# Editing a minibinder against a bacterial N-acetyltransferase

The target is a bacterial N-acetyltransferase.

Target sequence: MSEITSVVINQVAIEEEEGLLPELIQLLQDTVESGASVGFLPPLSAEEAQQYWHTVFQAVAQKECFLLVAREDGKVVGSVQLGLATRANALHRAEVQKLFVLQSQRRRGTGKRLMEAIEAIARENGRTLLFLDTREGDVSELLYQKIGYQKVGVIPFYAQSASGQLDGTVFYYKLLA

Starting binder sequence: QGVSEELWERIDRALDRAGELRPDAGQFVDFFRERLARMDAEGRGRYSEETLRRLFRRILDAFLDIFPDVPEAELLQ

A model of the two together, with the target as the first chain:
């Protein structure tokens, strides 16, 4: 019950990259090893994870992305990203990406809290249409549905699983008031 | 009546409990009920004890992530 009060969520500044990198590498490796469909196949090397996070921090520096991290007792336990649409006719739109929560942090509502925080950032930045996609049949669909996302549809054979099977992806959206 | 059949019943009971404990868990219950119905239609004997234990764990993990204020013990009753 008290775990809800012990998690702190902060927006990450570009100058924090070097300090956060070891924990972010571990977070991504944990997520890939759990079988999550996040654009990587297990095993994921520390070098590959480092390159990915460097790309994320470059996007943060260019103001094309917000990165939030969740911490418990000063240690990173989860993260989420908001990718900003940059075309002049789409400045109201953003994509929620890469919701990661350590397997050891399951059953604590950390994913929900990260989603609430990223929606607040979206509102502060004028982004009233959020969208995301996730593997069809993944339990994350229940979280998104619970917090008000609407199902759009499935693209079949979208991404390879660790077993080699091609999985569908399901798209969701939410209009922020 | 084997261990596998008992696991099917435990999963069914946990979903019933989820709906009883949280009136707003309808989408959660429907999500897993549809999956169980398709597995049942394929034949229960096709699913190993290990597969059913993993499904049960996923149900518990998902429910408590969405409704973290509910004690695990209540769901397992």
């Amino acid at each position: 019950m008290s775990e809800i009060t012990s998690v702190v969520i902060n927006q990450v500044a570009i100058e924090e990259e070097e300090g956060l990198l070891p924990e972010l590498i571990q977070l991504l490796q944990d997520t890939v090893e759990s079988g999550a469909s996040v654009g990587f196949l297990p095993p994921l090397s520390a070098e590959e994870a480092q390159q990915y996070w460097h790309t994320v921090f470059q996007a943060v520096a260019q103001k094309e992305c917000f990165l939030l991290v969740a911490r418990e007792d000063g240690k990173v336990v989860g993260s989420v990203q908001l990718g900003l649409a940059t075309r002049a006719n789409a400045l109201h739109r953003a994509e929620v990406q890469k919701l990661f929560v350590l397997q050891s942090q399951r059953r604590r509502g950390t994913g929900k809290r990260l989603m609430e925080a990223i929606e607040a950032i979206a509102r502060e930045n004028g982004r009233t249409l959020l969208f995301l996609d996730t593997r069809e049949g993944d339990v994350s669909e229940l979280l998104y549905q619970k917090i008000g996302y609407q199902k759009v549809g499935v693209i079949p054979f979208y991404a390879q699983s660790a077993s080699g099977q091609l999985d569908g992806t399901v798209f969701y959206y939410k209009l922020l008031a | 009546q084997g261990v596998s059949e008992e696991l099917w019943e435990r999963i069914d009971r946990a979903l019933d409990r989820a709906g009883e404990l949280r009136p707003d868990a309808g989408q959660f219950v429907d999500f897993f009920r549809e999956r169980l119905a398709r597995m049942d239609a394929e034949g229960r004997g096709r699913y190993s004890e290990e597969t059913l234990r993993r499904l049960f764990r996923r149900i518990l993990d998902a429910f408590l992530d969405i409704f973290p204020d509910v004690p695990e013990a209540e769901l397992l009753q």

All structures and effects on binding described here are computed predictions, not laboratory measurements.

## Step 1: D65Y

Asp65, in the binder's third helix, becomes tyrosine. The aspartate lies against target Arg106 and Arg107 and hydrogen-bonds to the backbone of Arg107 and Arg108.

The computed verdict on D65Y: probably a worse binder. No reliable bound arrangement emerges, perhaps because a bulky ring cannot replace a small carboxylate against this target loop. The starting design remains the baseline, the best design so far.

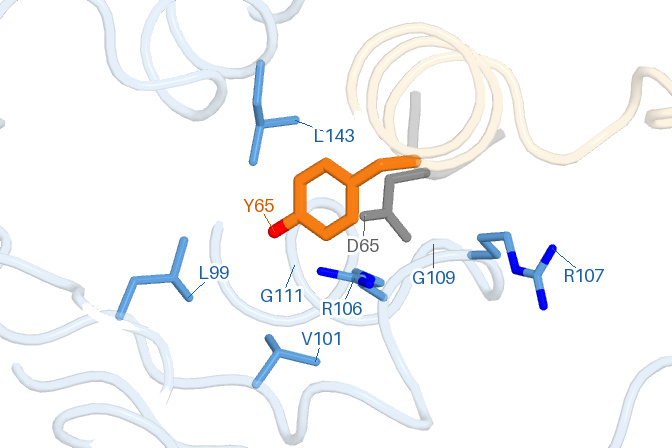
D65Y near target Arg106, Arg107 and Gly109, with the old side chain gray, the new one orange and target residues blue. These views use one predicted model apiece and draw its polar contacts as dashes; the text follows the consensus of the predictions, so the two can differ.

## Step 2: Q27Y/F67Y

Two binder residues become tyrosine. Gln27, in helix 2, only grazes target Leu142, Gln145 and Lys146, while the binder's loop residue Phe67 rests on that same lysine.

I'd call Q27Y/F67Y a big winner for predicted binding. Tyr27 settles against the residues that glutamine grazed, and Tyr67 keeps the lysine contact. Better coverage of the target helix may explain the gain, though the edits are not separated here. Both enter the baseline.

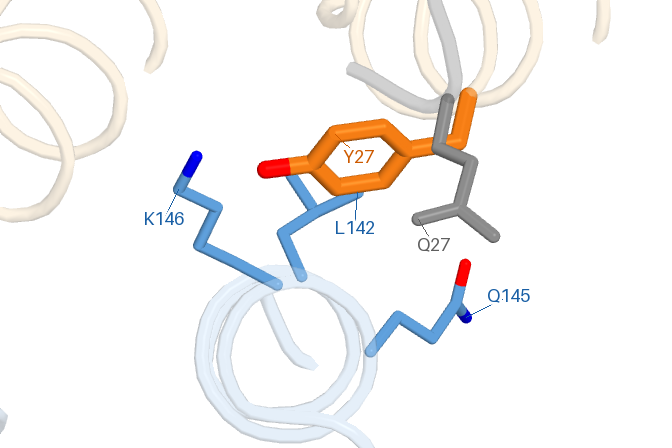
Q27Y beside target Leu142, Gln145 and Lys146.

## Step 3: D65P

Proline replaces binder Asp65, the hydrogen-bond partner of the target backbone at Arg107 and Arg108.

If you make D65P, predicted binding goes down sharply. The binder can no longer be placed with confidence. Proline lacks the carboxylate and tends to disrupt helices, and either could matter. The baseline stands.

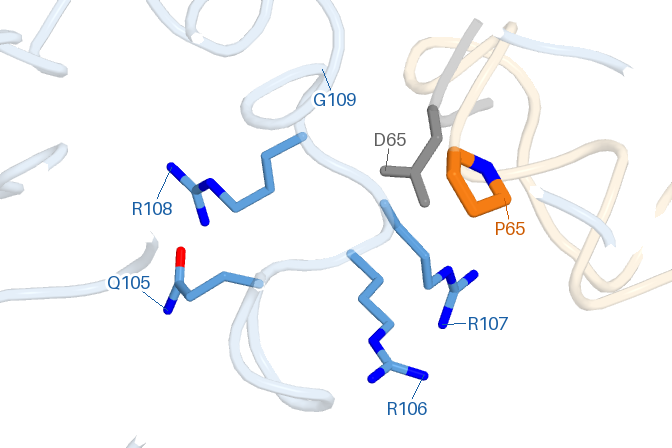
D65P beside the target loop from Gln105 to Gly109.

## Step 4: F31H/Y67E

Binder Phe31, in helix 2, becomes histidine, and Tyr67 becomes glutamate. The phenylalanine touches target Gly137, Glu141 and Leu142, and the tyrosine touches target Lys146.

The prediction for F31H/Y67E: probably a far worse binder. There is no dependable complex to inspect. Both edits trade a large ring for something more polar, which may weaken packing, but neither can be singled out. The pair is dropped.

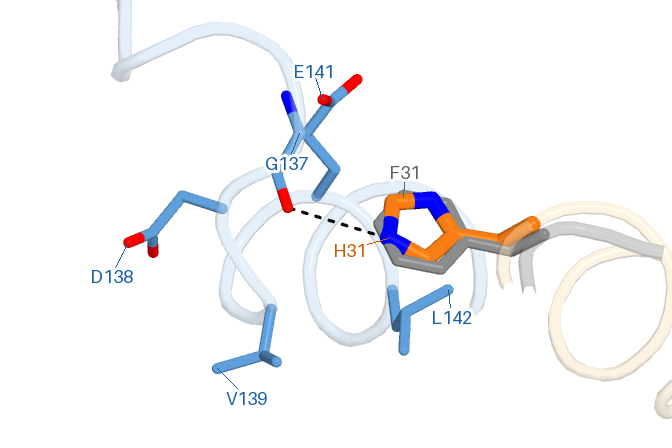
F31H near target Gly137, Val139, Glu141 and Leu142.

## Step 5: F28S/D61Q

Serine replaces Phe28, which meets target Leu142 from binder helix 2. Glutamine replaces Asp61, which forms salt bridges from helix 3 to target Arg106 and Arg107.

I'd call F28S/D61Q a heavy loser for predicted binding. The binder's position becomes uncertain. The pair removes both nonpolar surface and a complementary charge, and either loss could be responsible. The baseline is unchanged.

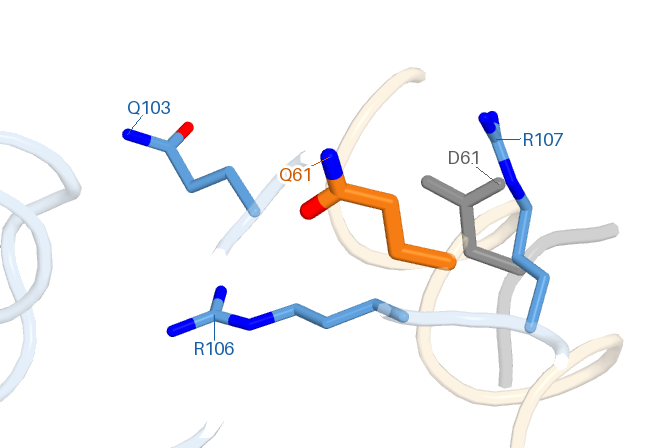
D61Q near target Gln103, Arg106 and Arg107.

## Step 6: R57D

Arg57, in binder helix 3, becomes aspartate. The original side chain only brushes target Arg106 and Arg107.

If you make R57D, predicted binding goes up. Asp57 forms a salt bridge with target Arg107, so the charge reversal likely turns repulsion into attraction. Elsewhere, hydrogen bonds appear from binder Tyr27 to the backbone of target Leu142, and between the backbone of binder Ile66 and target Lys112. Binder Phe31 loses contact with target Glu141. R57D joins the baseline.

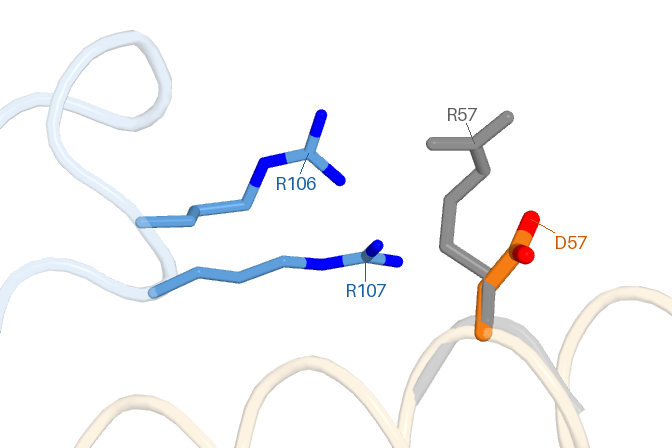
R57D beside target Arg106 and Arg107.

## Step 7: R35N/L60Q

Arg35, in binder helix 2, becomes asparagine, and Leu60, in helix 3, becomes glutamine. The arginine hydrogen-bonds to the backbone of target Gly137, and the leucine leans on target Arg107.

The computed verdict on R35N/L60Q: probably a worse binder. Asn35 makes no lasting contact, while Gln60 still touches target Arg107. The hydrogen bonds gained by binder Tyr27 and Ile66 disappear. Asparagine may be too short to reach the target, though L60Q could contribute. Neither edit is kept.

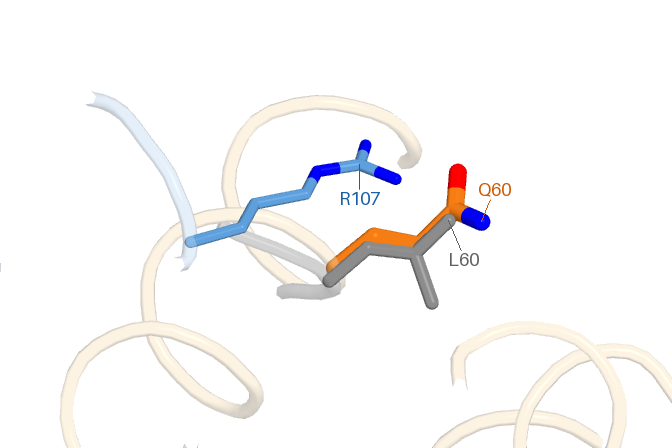
L60Q beside target Arg107.

## Step 8: D69E

Asp69, a binder loop residue with no persistent target contact, becomes glutamate, which has the same charge and is one carbon longer.

I'd call D69E a winner for predicted binding. Glu69 has no stable partner on the target either, so the contacts do not explain the gain. The edit enters the baseline.

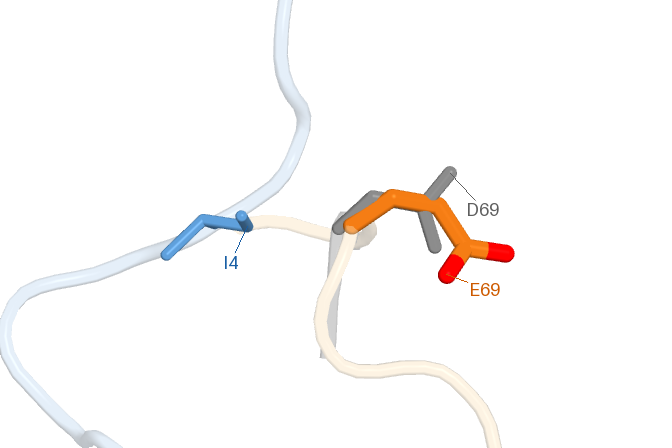
D69E shown with target Ile4.

## Step 9: Y27F

Binder Tyr27 becomes phenylalanine. The tyrosine covers target Leu142, Gln145 and Lys146 and hydrogen-bonds to the Leu142 backbone.

If you make Y27F, expected binding goes down. Phe27 keeps the packing but lacks the hydrogen bond, suggesting that the hydroxyl adds something beyond the ring. The baseline retains tyrosine.

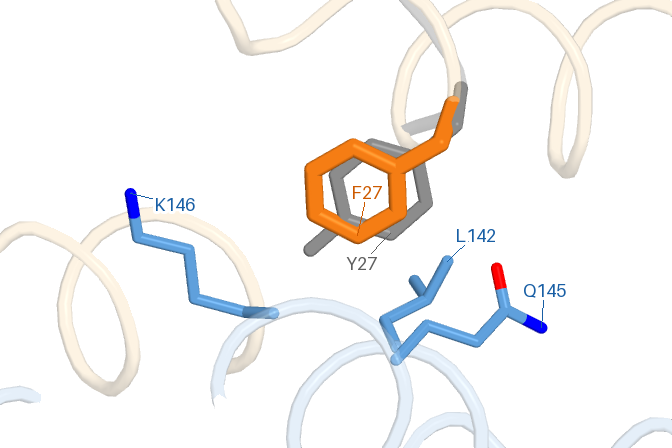
Y27F beside target Leu142, Gln145 and Lys146.

## Step 10: R58M

Methionine replaces Arg58 in binder helix 3, where the arginine makes only glancing contact with target Val139.

The prediction for R58M: probably a better binder. Met58 nestles against the valine, whose nonpolar surface likely suits a flexible hydrophobic side chain better than a charged one. The edit is carried forward.

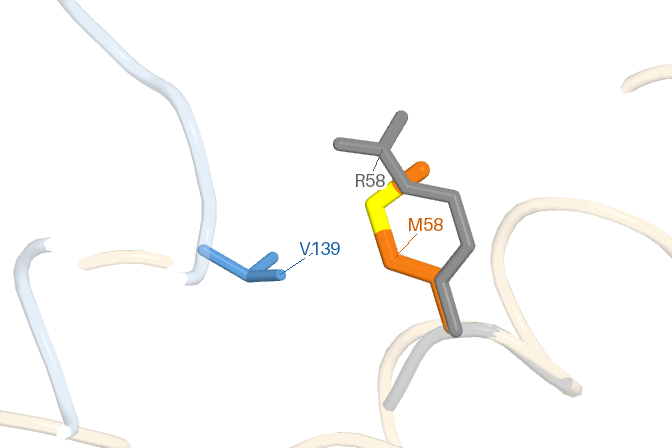
R58M beside target Val139.

## Step 11: D57W/L60K

Binder Asp57 becomes tryptophan and Leu60 becomes lysine. Both original residues engage target Arg107, the first through a salt bridge and the second through packing.

I'd call D57W/L60K a loser by a wide margin for predicted binding. Trp57 finds no consistent contact, and Lys60 sets a positive charge against target Arg107. Binder Tyr27 and Ile66 lose their hydrogen bonds, and Phe31 exchanges target Val139 for Glu141. Lost attraction and added repulsion plausibly combine. The baseline stands.

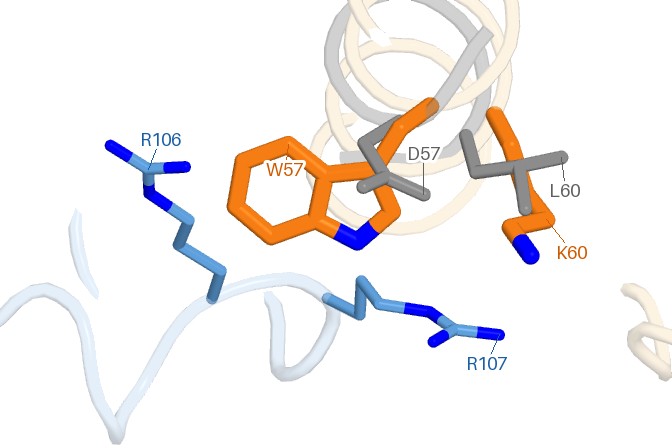
D57W/L60K near target Arg106 and Arg107.

## Step 12: F31V/L60F

Valine replaces binder Phe31, which in this baseline touches target Gly137, Val139 and Leu142. Phenylalanine replaces binder Leu60, next to target Arg107.

If you make F31V/L60F, predicted binding falls steeply. No trustworthy complex results. Valine may leave a gap, or the new ring may crowd the arginine, and this step cannot distinguish the two. Both edits are dropped.

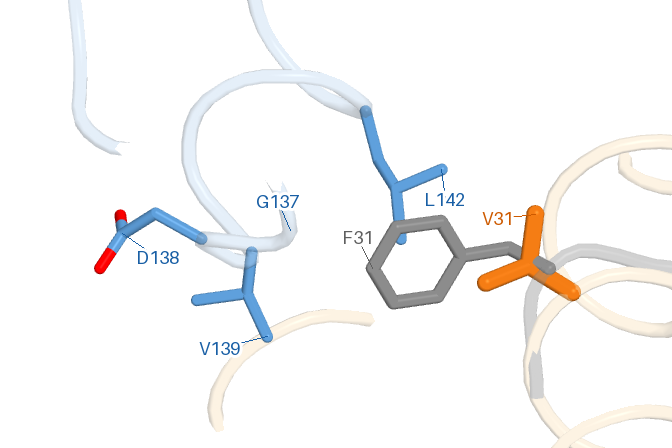
F31V near target Gly137, Asp138, Val139 and Leu142.

## Step 13: L64A

Leu64, which lies against target Arg107 from binder helix 3, becomes alanine.

The computed verdict on L64A: probably a much worse binder. Ala64 still touches the arginine, so the contact pattern alone does not explain the drop. A methyl group presumably buries much less of that long side chain. Leucine stays in the baseline.

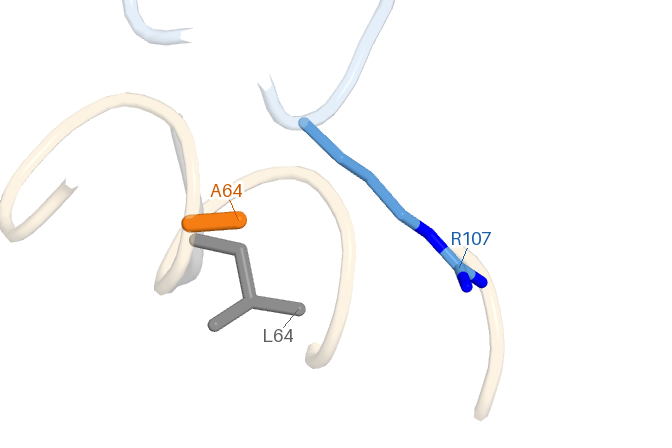
L64A beside target Arg107.

## Step 14: D61T/D65P

Binder Asp61 becomes threonine and Asp65 becomes proline. The first aspartate pairs with the charges of target Arg106 and Arg107, and the second bonds to the target backbone at Arg107 and Arg108.

I'd call D61T/D65P a major loser for modelled binding. The binder has no well-defined placement. D65P alone is very damaging in step 3 and may suffice here, leaving the effect of D61T unknown. Neither is kept.

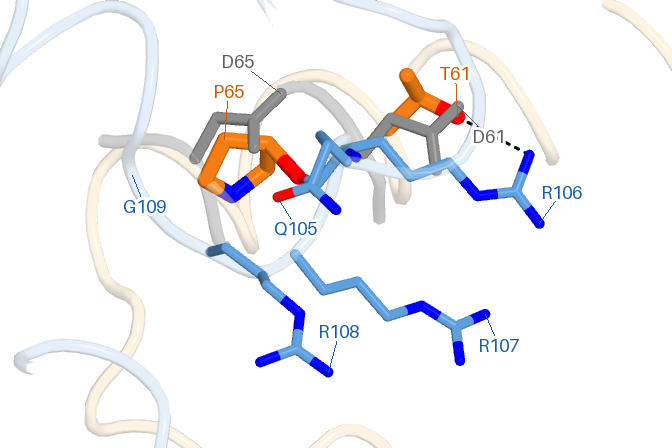
D61T/D65P beside the target loop from Gln105 to Gly109.

## Step 15: Y67R

Arginine replaces Tyr67, the binder loop residue resting on target Lys146.

If you make Y67R, predicted binding drops a long way. The bound arrangement becomes unreliable. Repulsion from the lysine is plausible, but the oppositely charged glutamate also belongs to a losing variant in step 4, so loss of the ring may matter too. The baseline keeps tyrosine.

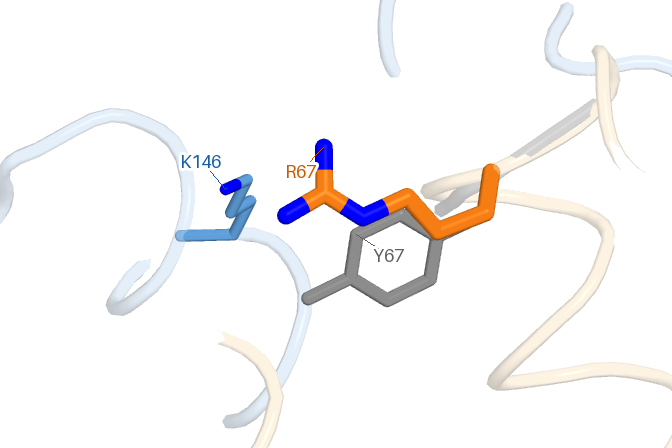
Y67R beside target Lys146.

## Step 16: D57Y/A62K

In binder helix 3, Asp57 becomes tyrosine and Ala62 becomes lysine. The aspartate pairs with target Arg107, and the alanine sits against target Val139.

The prediction for D57Y/A62K: probably a far worse binder. Tyr57 merely skims the arginine, Lys62 contacts target Val139 and Leu142, and binder Ile66 loses its hydrogen bond to target Lys112. Likely costs are the missing salt bridge and a charge placed on a nonpolar patch. The baseline is unchanged.

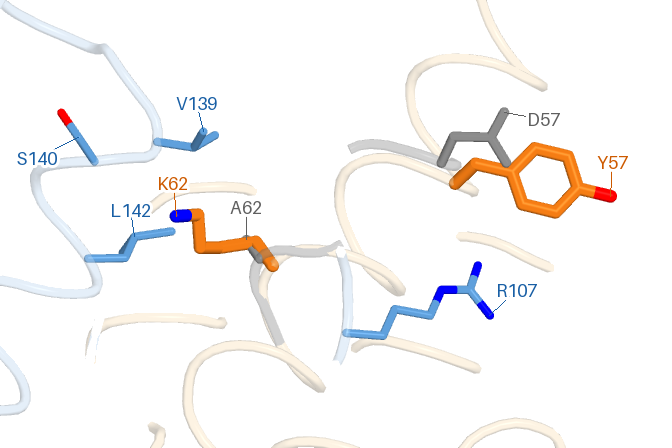
D57Y/A62K near target Arg107, Val139 and Leu142.

## Step 17: Y27Q

Binder Tyr27 returns to glutamine. The tyrosine spans target Leu142, Gln145 and Lys146 and bonds to the Leu142 backbone.

I'd call Y27Q a big loser for predicted binding. Gln27 retains only the contact with target Gln145. The penalty is larger than for Y27F, suggesting that both ring and hydroxyl contribute. Tyrosine stays.

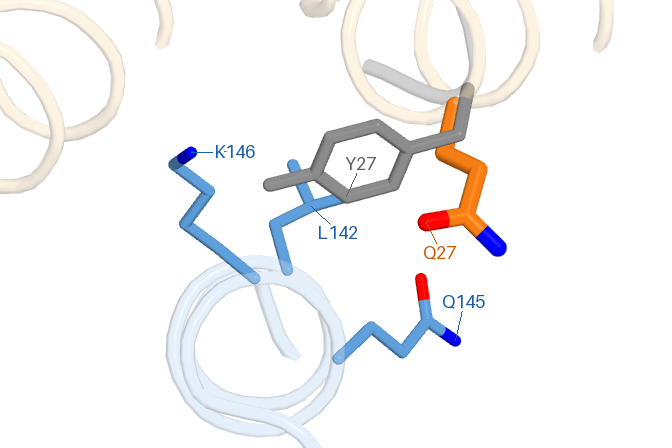
Y27Q beside target Leu142, Gln145 and Lys146.

## Step 18: F28W

Tryptophan replaces Phe28, which touches target Leu142 from binder helix 2.

If you make F28W, expected binding goes down greatly. No convincing complex is obtained. The larger ring may not fit, and the serine variant in step 5, although it carries another edit, is also consistent with a site sized for phenylalanine. The edit is dropped.

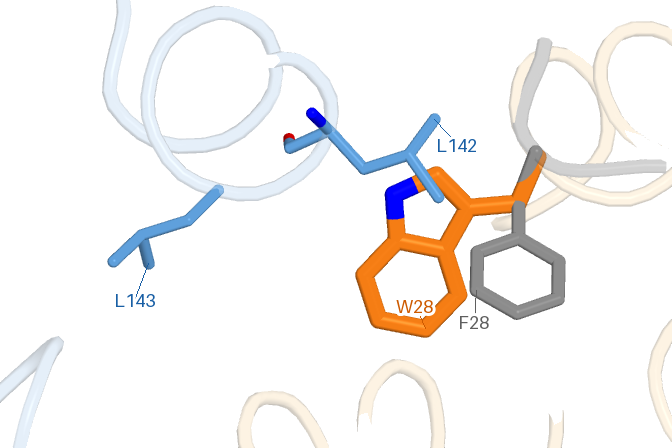
F28W near target Leu142 and Leu143.

## The resulting design: Q27Y/R57D/R58M/F67Y/D69E

The best design is the baseline reached in step 10. It is predicted to bind far better than the start, and its interface is modelled with confidence.

Final binder sequence: QGVSEELWERIDRALDRAGELRPDAGYFVDFFRERLARMDAEGRGRYSEETLRRLFDMILDAFLDIYPEVPEAELLQ

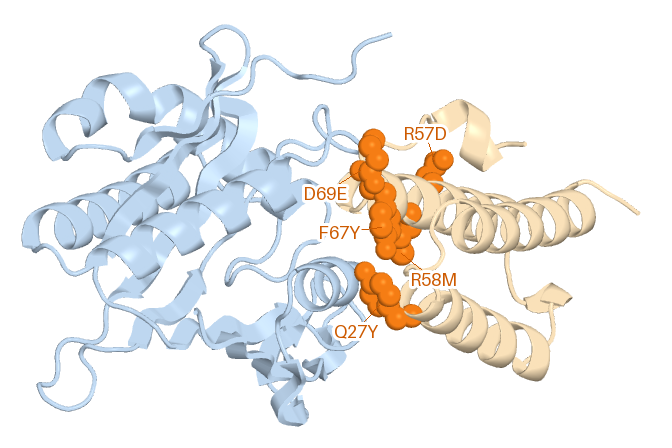
The whole final complex, with the target pale blue, the binder pale orange and side chains that differ from the start as orange spheres.

## What this target wants from a binder

At the target loop containing Arg106 and Arg107, the predictions favor acidic side chains supported by nonpolar packing. Binder Asp57, Asp61 and the unedited Glu72 supply salt bridges, Asp65 bonds to the loop backbone, and Leu60 and Leu64 lie against target Arg107.

Along the target helix from Val139 to Lys146, they favor aromatic and hydrophobic binder residues: tyrosine at 27, phenylalanine at 28 and 31, methionine at 58, a small alanine at 62 and a ring at 67. Binder Phe32 and Ile66 complete this surface but are never varied, and Arg35 reaches the backbone of target Gly137. Binder Glu69 is favored for no evident structural reason.

The predictions argue against positive charge near the target's arginines, tyrosine or proline at binder position 65, alanine at 64, tryptophan at 28 and loss of the rings at 27 or 67. Preferences at binder positions 31, 35, 60, 61 and 62 are less certain, because they rest only on paired edits.